# Mutating a minibinder against dynein light chain

The target is dynein light chain.

Target sequence: MAADALTSPPAATAGEPSSSTNVRDLKPVIKNADMSDEMQAETIEIAYDALDKFSVEKDMAGHVKRTMDQKFGPTWHAVVGQKYGSYVTHETKHFIYFYLGQMAFLLWRA

Starting binder sequence: SNERKEYRYYYRSPDGSVTVTLIIIREGGRLEIIIIIIIRRRGGEIKIFDVIIEFDDDDEDIVENAFEIAEDLFRKAQ

Predicted structure:
């Protein structure tokens, strides 16, 4: 099954001047998902952890991918960034595309 | 000035049953990643998988991630 994630993210608004706000205060915005609600919640938690631990998008993607492999079995793929669109072939019920703040997380199993 | 450059990378299993083609397109500060995976199974079944990602930013970290994805797909398909 292929999913379309070419929709541009909404223009991100700079956070409040108190940008020391915990990343977990960011409200998830799910743009497209083919994934159980339970798995979505777990995946979003992993994304929060990545934002908390890393500042480089590539390192976030690596962390999320490896954690998903460990938790749900291989093989997951992840892209993390702010300005991209995508179309990927994925296993049924194993795709999500969501935002935490300005950061877009694209994860799929294939 | 906005010259389009296209780079292709190929991964082929020894028995020919799996091919992965990674295409990187750079144009005007934009980056497009295309990965095409073709798996040929005994019995004649063919599976084709596509990954297409378009970035507004041309960053070498993105390219490195694309190679990692292509390599993982290639390894898993075997």
């Amino acid at each position: 099954m292929a999913a379309d994630a070419l929709t541009s993210p909404p223009a991100a608004t700079a956070g409040e001047p108190s940008s020391s706000t915990n990343v977990r205060d960011l409200k998830p915005v799910i743009k497209n998902a083919d994934m159980s609600d339970e798995m979505q919640a777990e995946t979003i938690e992993i994304a929060y952890d990545a934002l908390d631990k890393f500042s480089v998008e590539k390192d976030m993607a690596g962390h999320v991918k490896r954690t998903m492999d460990q938790k749900f079995g291989p093989t997951w793929h992840a892209v993390v960034g702010q300005k991209y669109g995508s179309y990927v072939t994925h296993e049924t019920k194993h795709f999500i595309y969501f935002y935490l703040g300005q950061m877009a997380f694209l994860l799929w199993r294939a | 000035s906005n010259e389009r450059k296209e780079y292709r990378y190929y991964y082929r299993s020894p028995d020919g049953s799996v091919t992965v083609t990674l295409i990187i397109i750079r144009e005007g500060g934009r980056l497009e990643i295309i990965i095409i995976i073709i798996i040929r199974r005994r019995g004649g079944e063919i599976k084709i998988f596509d990954v297409i990602i378009e970035f507004d930013d041309d960053d070498e970290d993105i390219v490195e991630n694309a190679f990692e994805i292509a390599e993982d797909l290639f390894r898993k398909a075997q």

All structures and effects on binding here are computed predictions, not measurements.

## Trial 1: I69K

The starting design is the first reference. Its helix residue I69 rests against target H77 and W108. With I69K in place, the binder is predicted to hold the target far more loosely. No reliable pose emerges, probably because a charged lysine is poorly suited to burial against these rings. The reference stays.

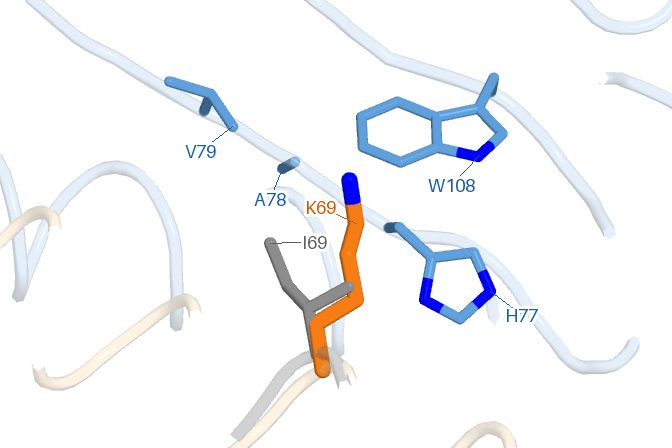
I69K overlaid on the reference pose near target H77 and W108, with the old side chain gray, the new one orange and target residues blue. In every panel, a dashed line is a polar contact in that particular model; only those that persist from model to model count as bonds in the text.

## Trial 2: V51Y+F55L

On the binder's fourth strand, V51 touches target V88 and W108, while F55 touches target V79 and Y84. The modelled interaction between the target and the V51Y+F55L variant suffers badly. The binder's placement becomes uncertain, and both mutations are dropped. Tyrosine may crowd a space that fits valine, or leucine may cover less surface than phenylalanine; this trial cannot tell them apart.

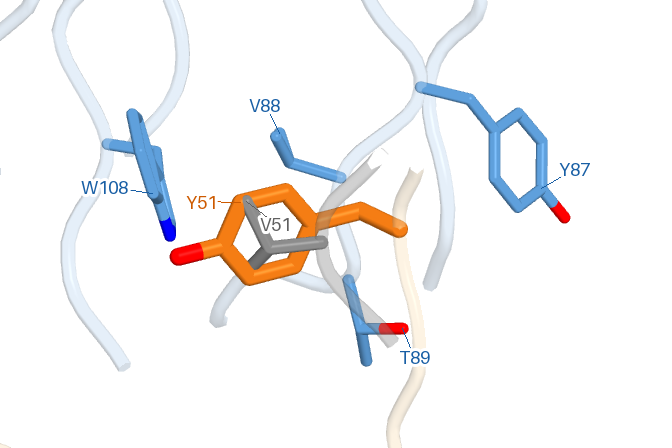
V51Y overlaid on the reference pose near target V88 and W108.

## Trial 3: E64D

Binder helix residue E64 lies against target K58 and forms a salt bridge with it. Introduce E64D and what you get is no real shift in predicted binding. The shorter aspartate loses the packing but keeps the salt bridge, suggesting that the extra length adds little. The reference keeps E64.

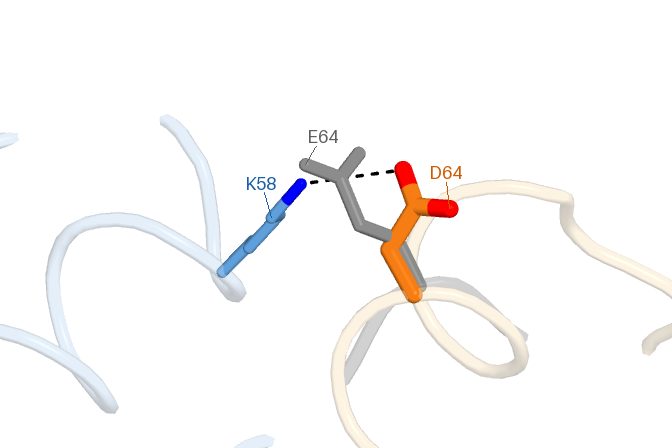
E64D beside target K58.

## Trial 4: F49I

F49, on the binder's fourth strand, sits against target T89. Following F49I, the target is expected to be bound far better than by the reference. Isoleucine touches the same threonine, so the contacts alone do not explain the gain. A compact, β-branched side chain may favor the strand conformation or fit more easily than a ring. This variant becomes the reference.

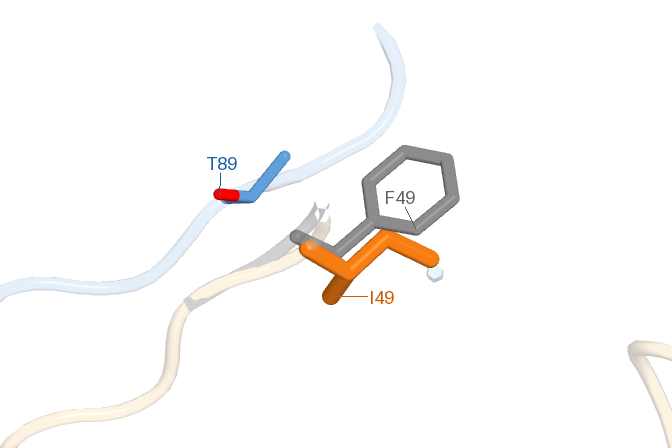
F49I beside target T89.

## Trial 5: I53V

Farther along that strand, binder I53 nestles against target Y84 and S86. When it comes to I53V, computed binding gets much worse. The complex has no dependable arrangement, and I53 stays. Valine is also hydrophobic and β-branched but has one carbon fewer, so this site probably needs to be filled closely.

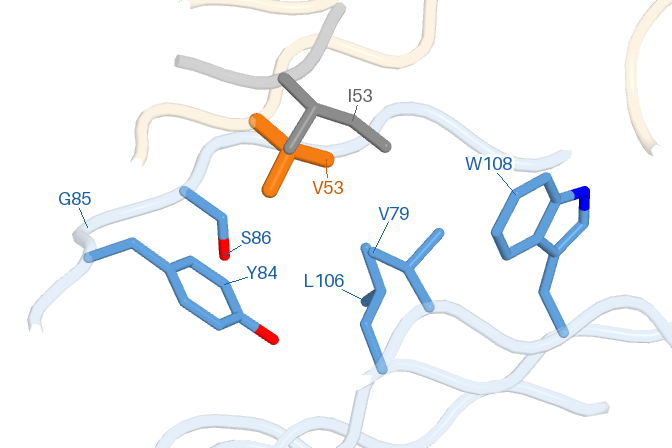
I53V among target V79, Y84, S86 and W108.

## Trial 6: E54Y+D72Q

Binder strand residue E54 shares a backbone hydrogen bond with target G85, and binder helix residue D72 forms a salt bridge with target K65. Once E54Y+D72Q is introduced, the predicted interaction weakens sharply. No trustworthy pose remains, and the pair is discarded. Each mutation removes a negative charge, and tyrosine also adds bulk, but the loss cannot be assigned to either from this trial.

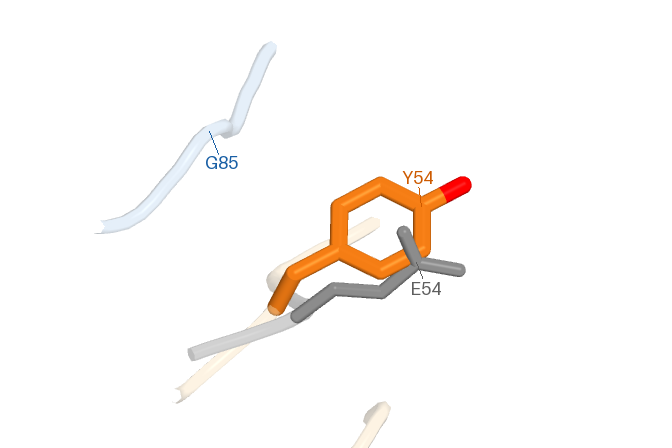
E54Y beside target G85.

## Trial 7: I69V

In the reference, binder I69 still leans on target H77 and W108. With I69V in place, the binder is modelled as gripping the target much more loosely. Its position is uncertain, and I69 is retained. Since valine brings no charge, the likely problem is lost volume: hydrophobic character alone seems insufficient here.

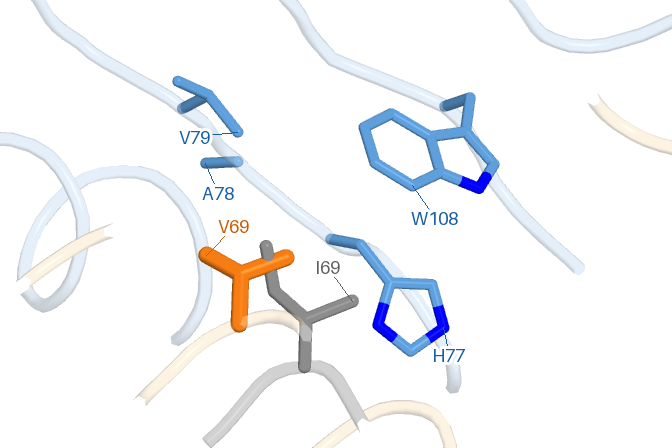
I69V near target H77, V79 and W108.

## Trial 8: D56E

D56, in the loop after the binder's fourth strand, only grazes target K83 in the reference. The predicted interaction between the target and the D56E variant is essentially unaffected. Glutamate lies against target K83 and makes a backbone hydrogen bond with it, but this closer contact brings no evident benefit alone. The reference is unchanged.

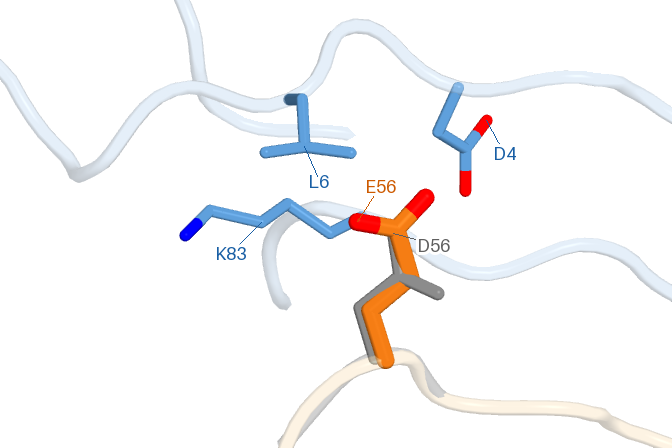
D56E with target D4, L6 and K83.

## Trial 9: I69E

Binder I69 offers a nonpolar surface to the rings of target H77 and W108. Introduce I69E and what you get is a steep decline in predicted binding. The variant finds no convincing pose and is set aside. With either charge and the smaller valine all disfavored, the site appears to need both hydrophobicity and enough bulk.

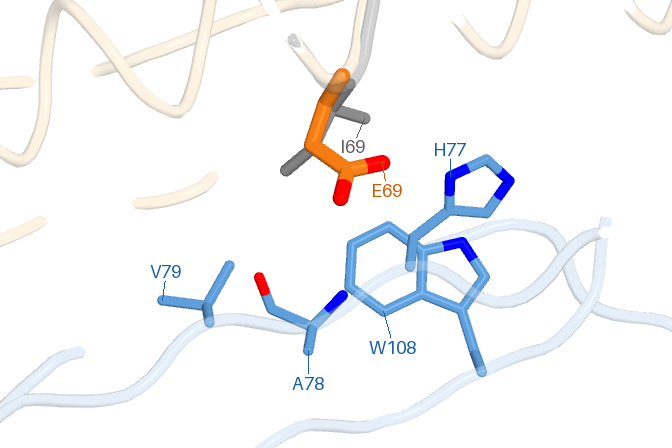
I69E overlaid on the reference pose near target H77 and W108.

## Trial 10: I37V+D56E

I37, on the binder's third strand, has no lasting contact with the target, while binder D56 just brushes target K83. Following I37V+D56E, the target is predicted to be bound better than by the reference. Binder E56 again gains packing and a backbone hydrogen bond with target K83, and V37 makes no consistent contact. Because D56E alone was neutral, I37V seems to contribute, by itself or together with E56, perhaps by adjusting the binder's own packing. Both mutations enter the reference.

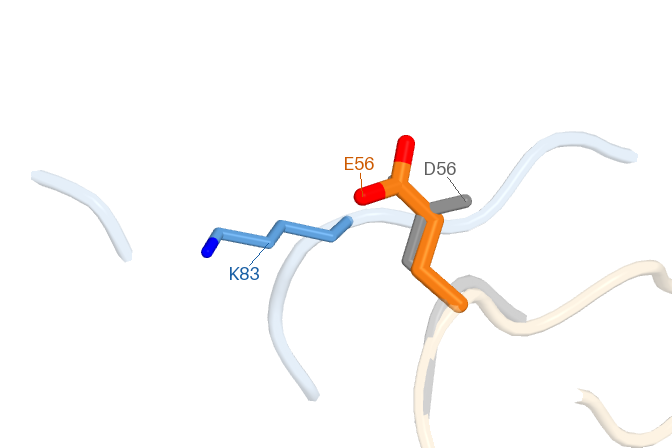
D56E beside target K83.

## Trial 11: I52N

Binder I52 pairs with target Y87 through a backbone hydrogen bond. When it comes to I52N, modelled binding stays about where it was. Asparagine preserves the bond, which involves no side-chain atoms, and that may be why a polar residue is tolerated. The reference keeps I52.

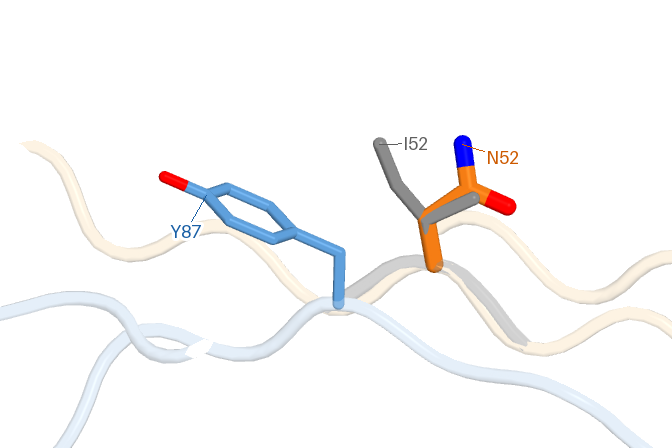
I52N beside target Y87.

## Trial 12: D61L

On the binder's helix, D61 touches target K58 and forms a salt bridge with it. Once D61L is introduced, the predicted interaction persists largely unaltered. Leucine keeps the packing but cannot pair charges. Meanwhile, binder E64 settles against target K58 and binder E68 forms a salt bridge with it, so neighboring acids plausibly compensate. D61 stays.

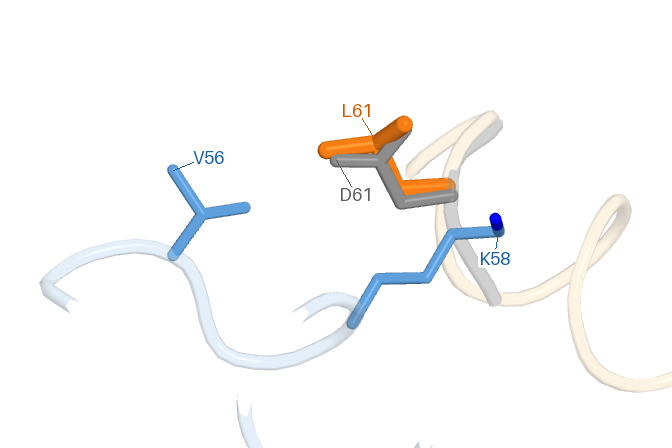
D61L with target V56 and K58.

## Trial 13: E54Y

Binder E54 meets target G85 backbone to backbone. With E54Y as the only mutation, the binder is expected to bind far more loosely. No pose is well supported, so the reference stands. Tyrosine is thus harmful in this reference without D72Q. A backbone contact does not explain why, though the ring's bulk or the lost charge could matter.

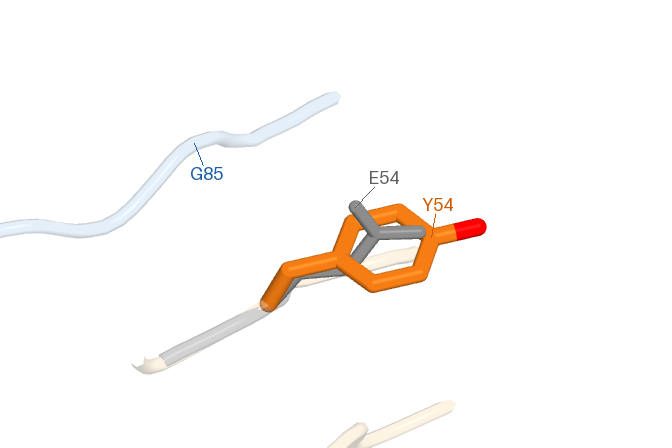
E54Y overlaid on the reference pose beside target G85.

## Trial 14: I53N+D61E

Binder I53 contacts target Y84 and S86, while binder D61 lies against target K58 and pairs with its charge. The computed interaction between the target and the I53N+D61E variant suffers greatly. The binder cannot be placed reliably, and neither mutation is kept. Given the result for I53V, a polar residue at 53 is the likelier cause, although D61E is not tested separately.

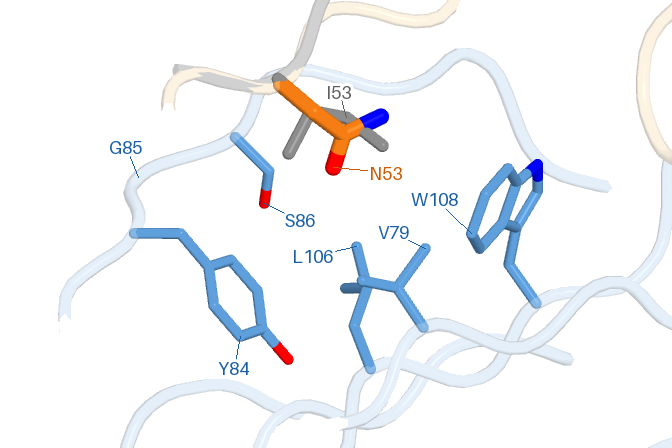
I53N overlaid on the reference pose near target Y84, S86 and W108.

## Trial 15: E54L+L73V

Binder E54 hydrogen-bonds to target G85 through the backbone, and binder helix residue L73 rests on target H77 and A110. Introduce E54L+L73V and what you get is a large drop in predicted binding. The pose shifts, neither new residue holds a stable contact, and binder I49 and D50 lose their hold on target T89. Binder E32 gains a salt bridge with target K31, but binder R4 and R30 approach the like charges of target K31 and K83, respectively. Either mutation could have dislodged the binder, and both are dropped.

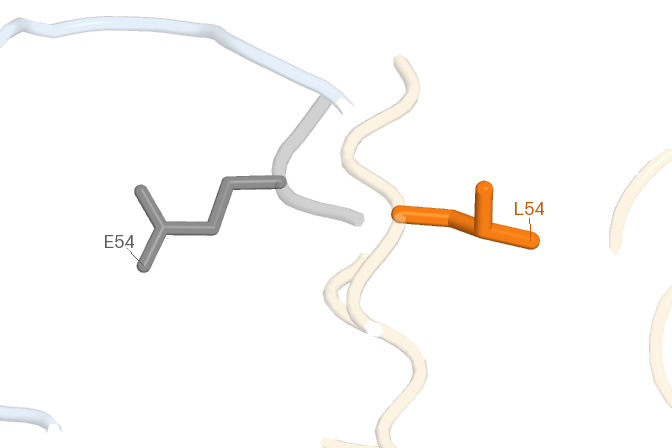
E54L with the reference binder overlaid on the new pose, and no target residue near enough to draw.

## Trial 16: I53Q+K76V

Binder I53 fits against target Y84 and S86. Near the helix's end, binder K76 forms a salt bridge with target E91, touches target A110 and hydrogen-bonds to its backbone, and sits near the like charge of target R109. Following I53Q+K76V, the target is expected to be bound far worse than by the reference. There is no credible pose, and the pair is rejected. Polar glutamine may suit the packing site poorly, while valine cannot make lysine's polar contacts; their shares are unknown.

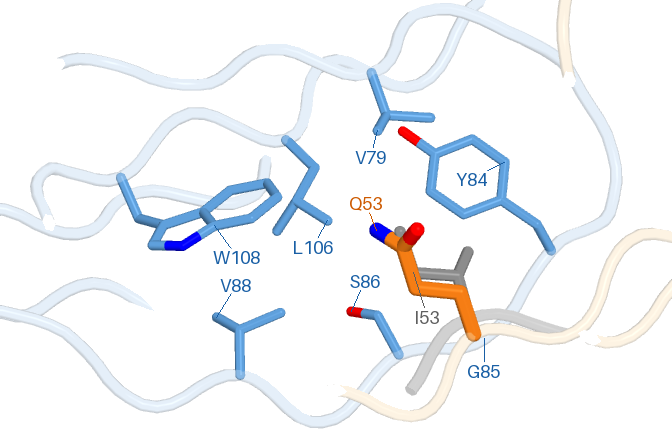
I53Q overlaid on the reference pose near target Y84, S86 and W108.

## Trial 17: I62Q

I62, early in the binder's helix, makes no consistent contact with the target. When it comes to I62Q, predicted binding gets better. Glutamine hydrogen-bonds to the backbone of target V80, which isoleucine's side chain cannot do, and this probably helps anchor the helix. Elsewhere, binder D57 gains a salt bridge with target K83, while binder I53 loses contact with target S86. I62Q joins the reference.

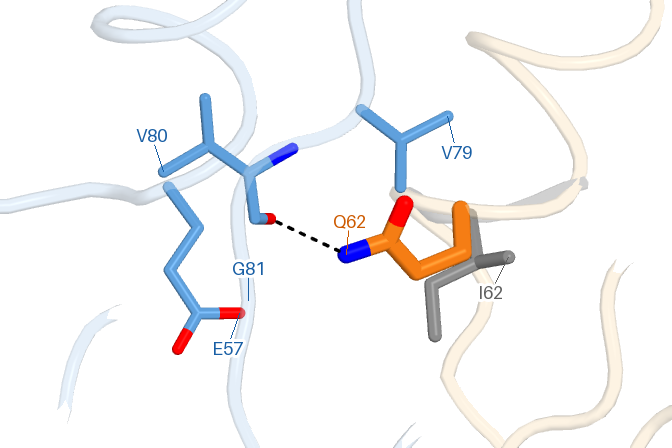
I62Q with target E57, V79, V80 and G81.

## Trial 18: I52V

In this reference, binder I52 both lies against target Y87 and shares a backbone hydrogen bond with it. Once I52V is introduced, the modelled interaction remains much the same. Valine loses the packing and keeps the bond, suggesting that this side-chain contact is dispensable. The reference is unchanged.

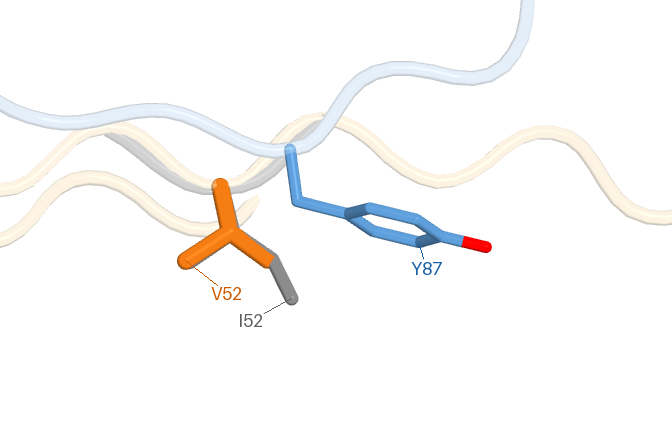
I52V beside target Y87.

## Trial 19: I52L

I52L moves the branch point of the binder side chain that touches target Y87. With this mutation in place, the binder is predicted to bind about as before. Again the packing goes and the backbone bond survives. As with asparagine and valine, the main chain appears to do the work, and I52 stays.

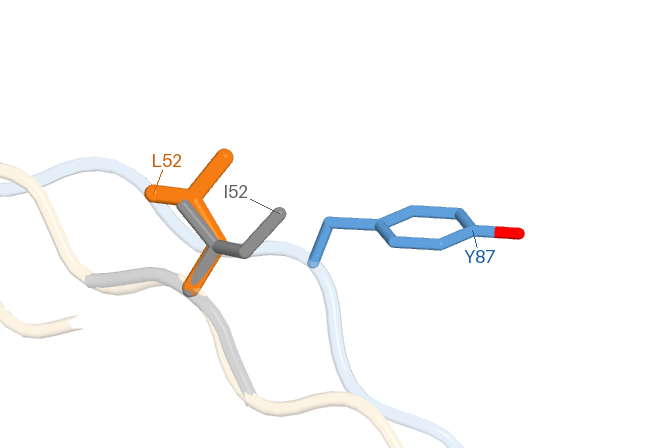
I52L beside target Y87.

## What this target wants from a binder

The best design of the series carries I37V+F49I+D56E+I62Q. It is predicted to bind far better than the start, with a confidently modelled interface.

Final binder sequence: SNERKEYRYYYRSPDGSVTVTLIIIREGGRLEIIIIVIIRRRGGEIKIIDVIIEFEDDDEDQVENAFEIAEDLFRKAQ

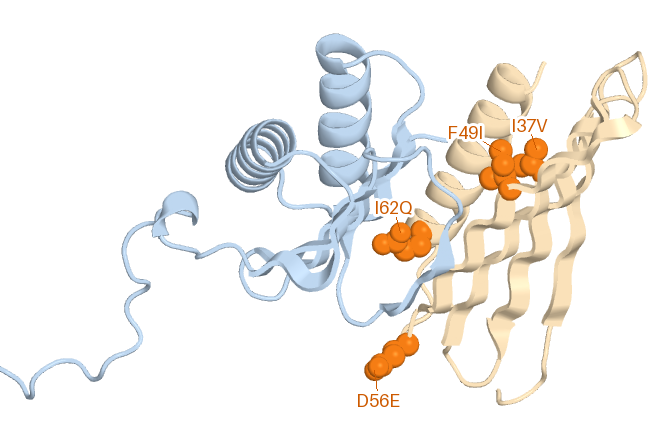
The final complex, with the target pale blue, the binder pale orange and side chains that differ from the start as orange spheres.

The predictions favor a binder strand that pairs along the target's backbone, joining binder D50, I52, E54 and loop residue E56 to target T89, Y87, G85 and K83, respectively. Between these positions they favor closely fitting hydrophobic side chains: isoleucine over phenylalanine at 49 against target T89, V51 against target V88 and W108, I53 against target Y84, and F55 against target V79 and Y84.

On the binder's helix, they favor isoleucine at 69 against target H77 and W108, with L73 alongside, and glutamine at 62 to reach the backbone of target V80. Binder acids face target K58, K65 and K83, and binder K76 pairs with target E91. Binder positions 52, 61 and 64 tolerate the single mutations tried, and V37 helps in the company of E56 without steadily touching the target.

The predictions argue against charge at binder position 69, shrinking I53 or I69 to valine, and tyrosine at 54. Tyrosine at 51, polar residues at 53, leucine at 54 or 55, glutamine at 72 and valine at 73 or 76 appear only in poorly ranked pairs, so the case against each is less certain.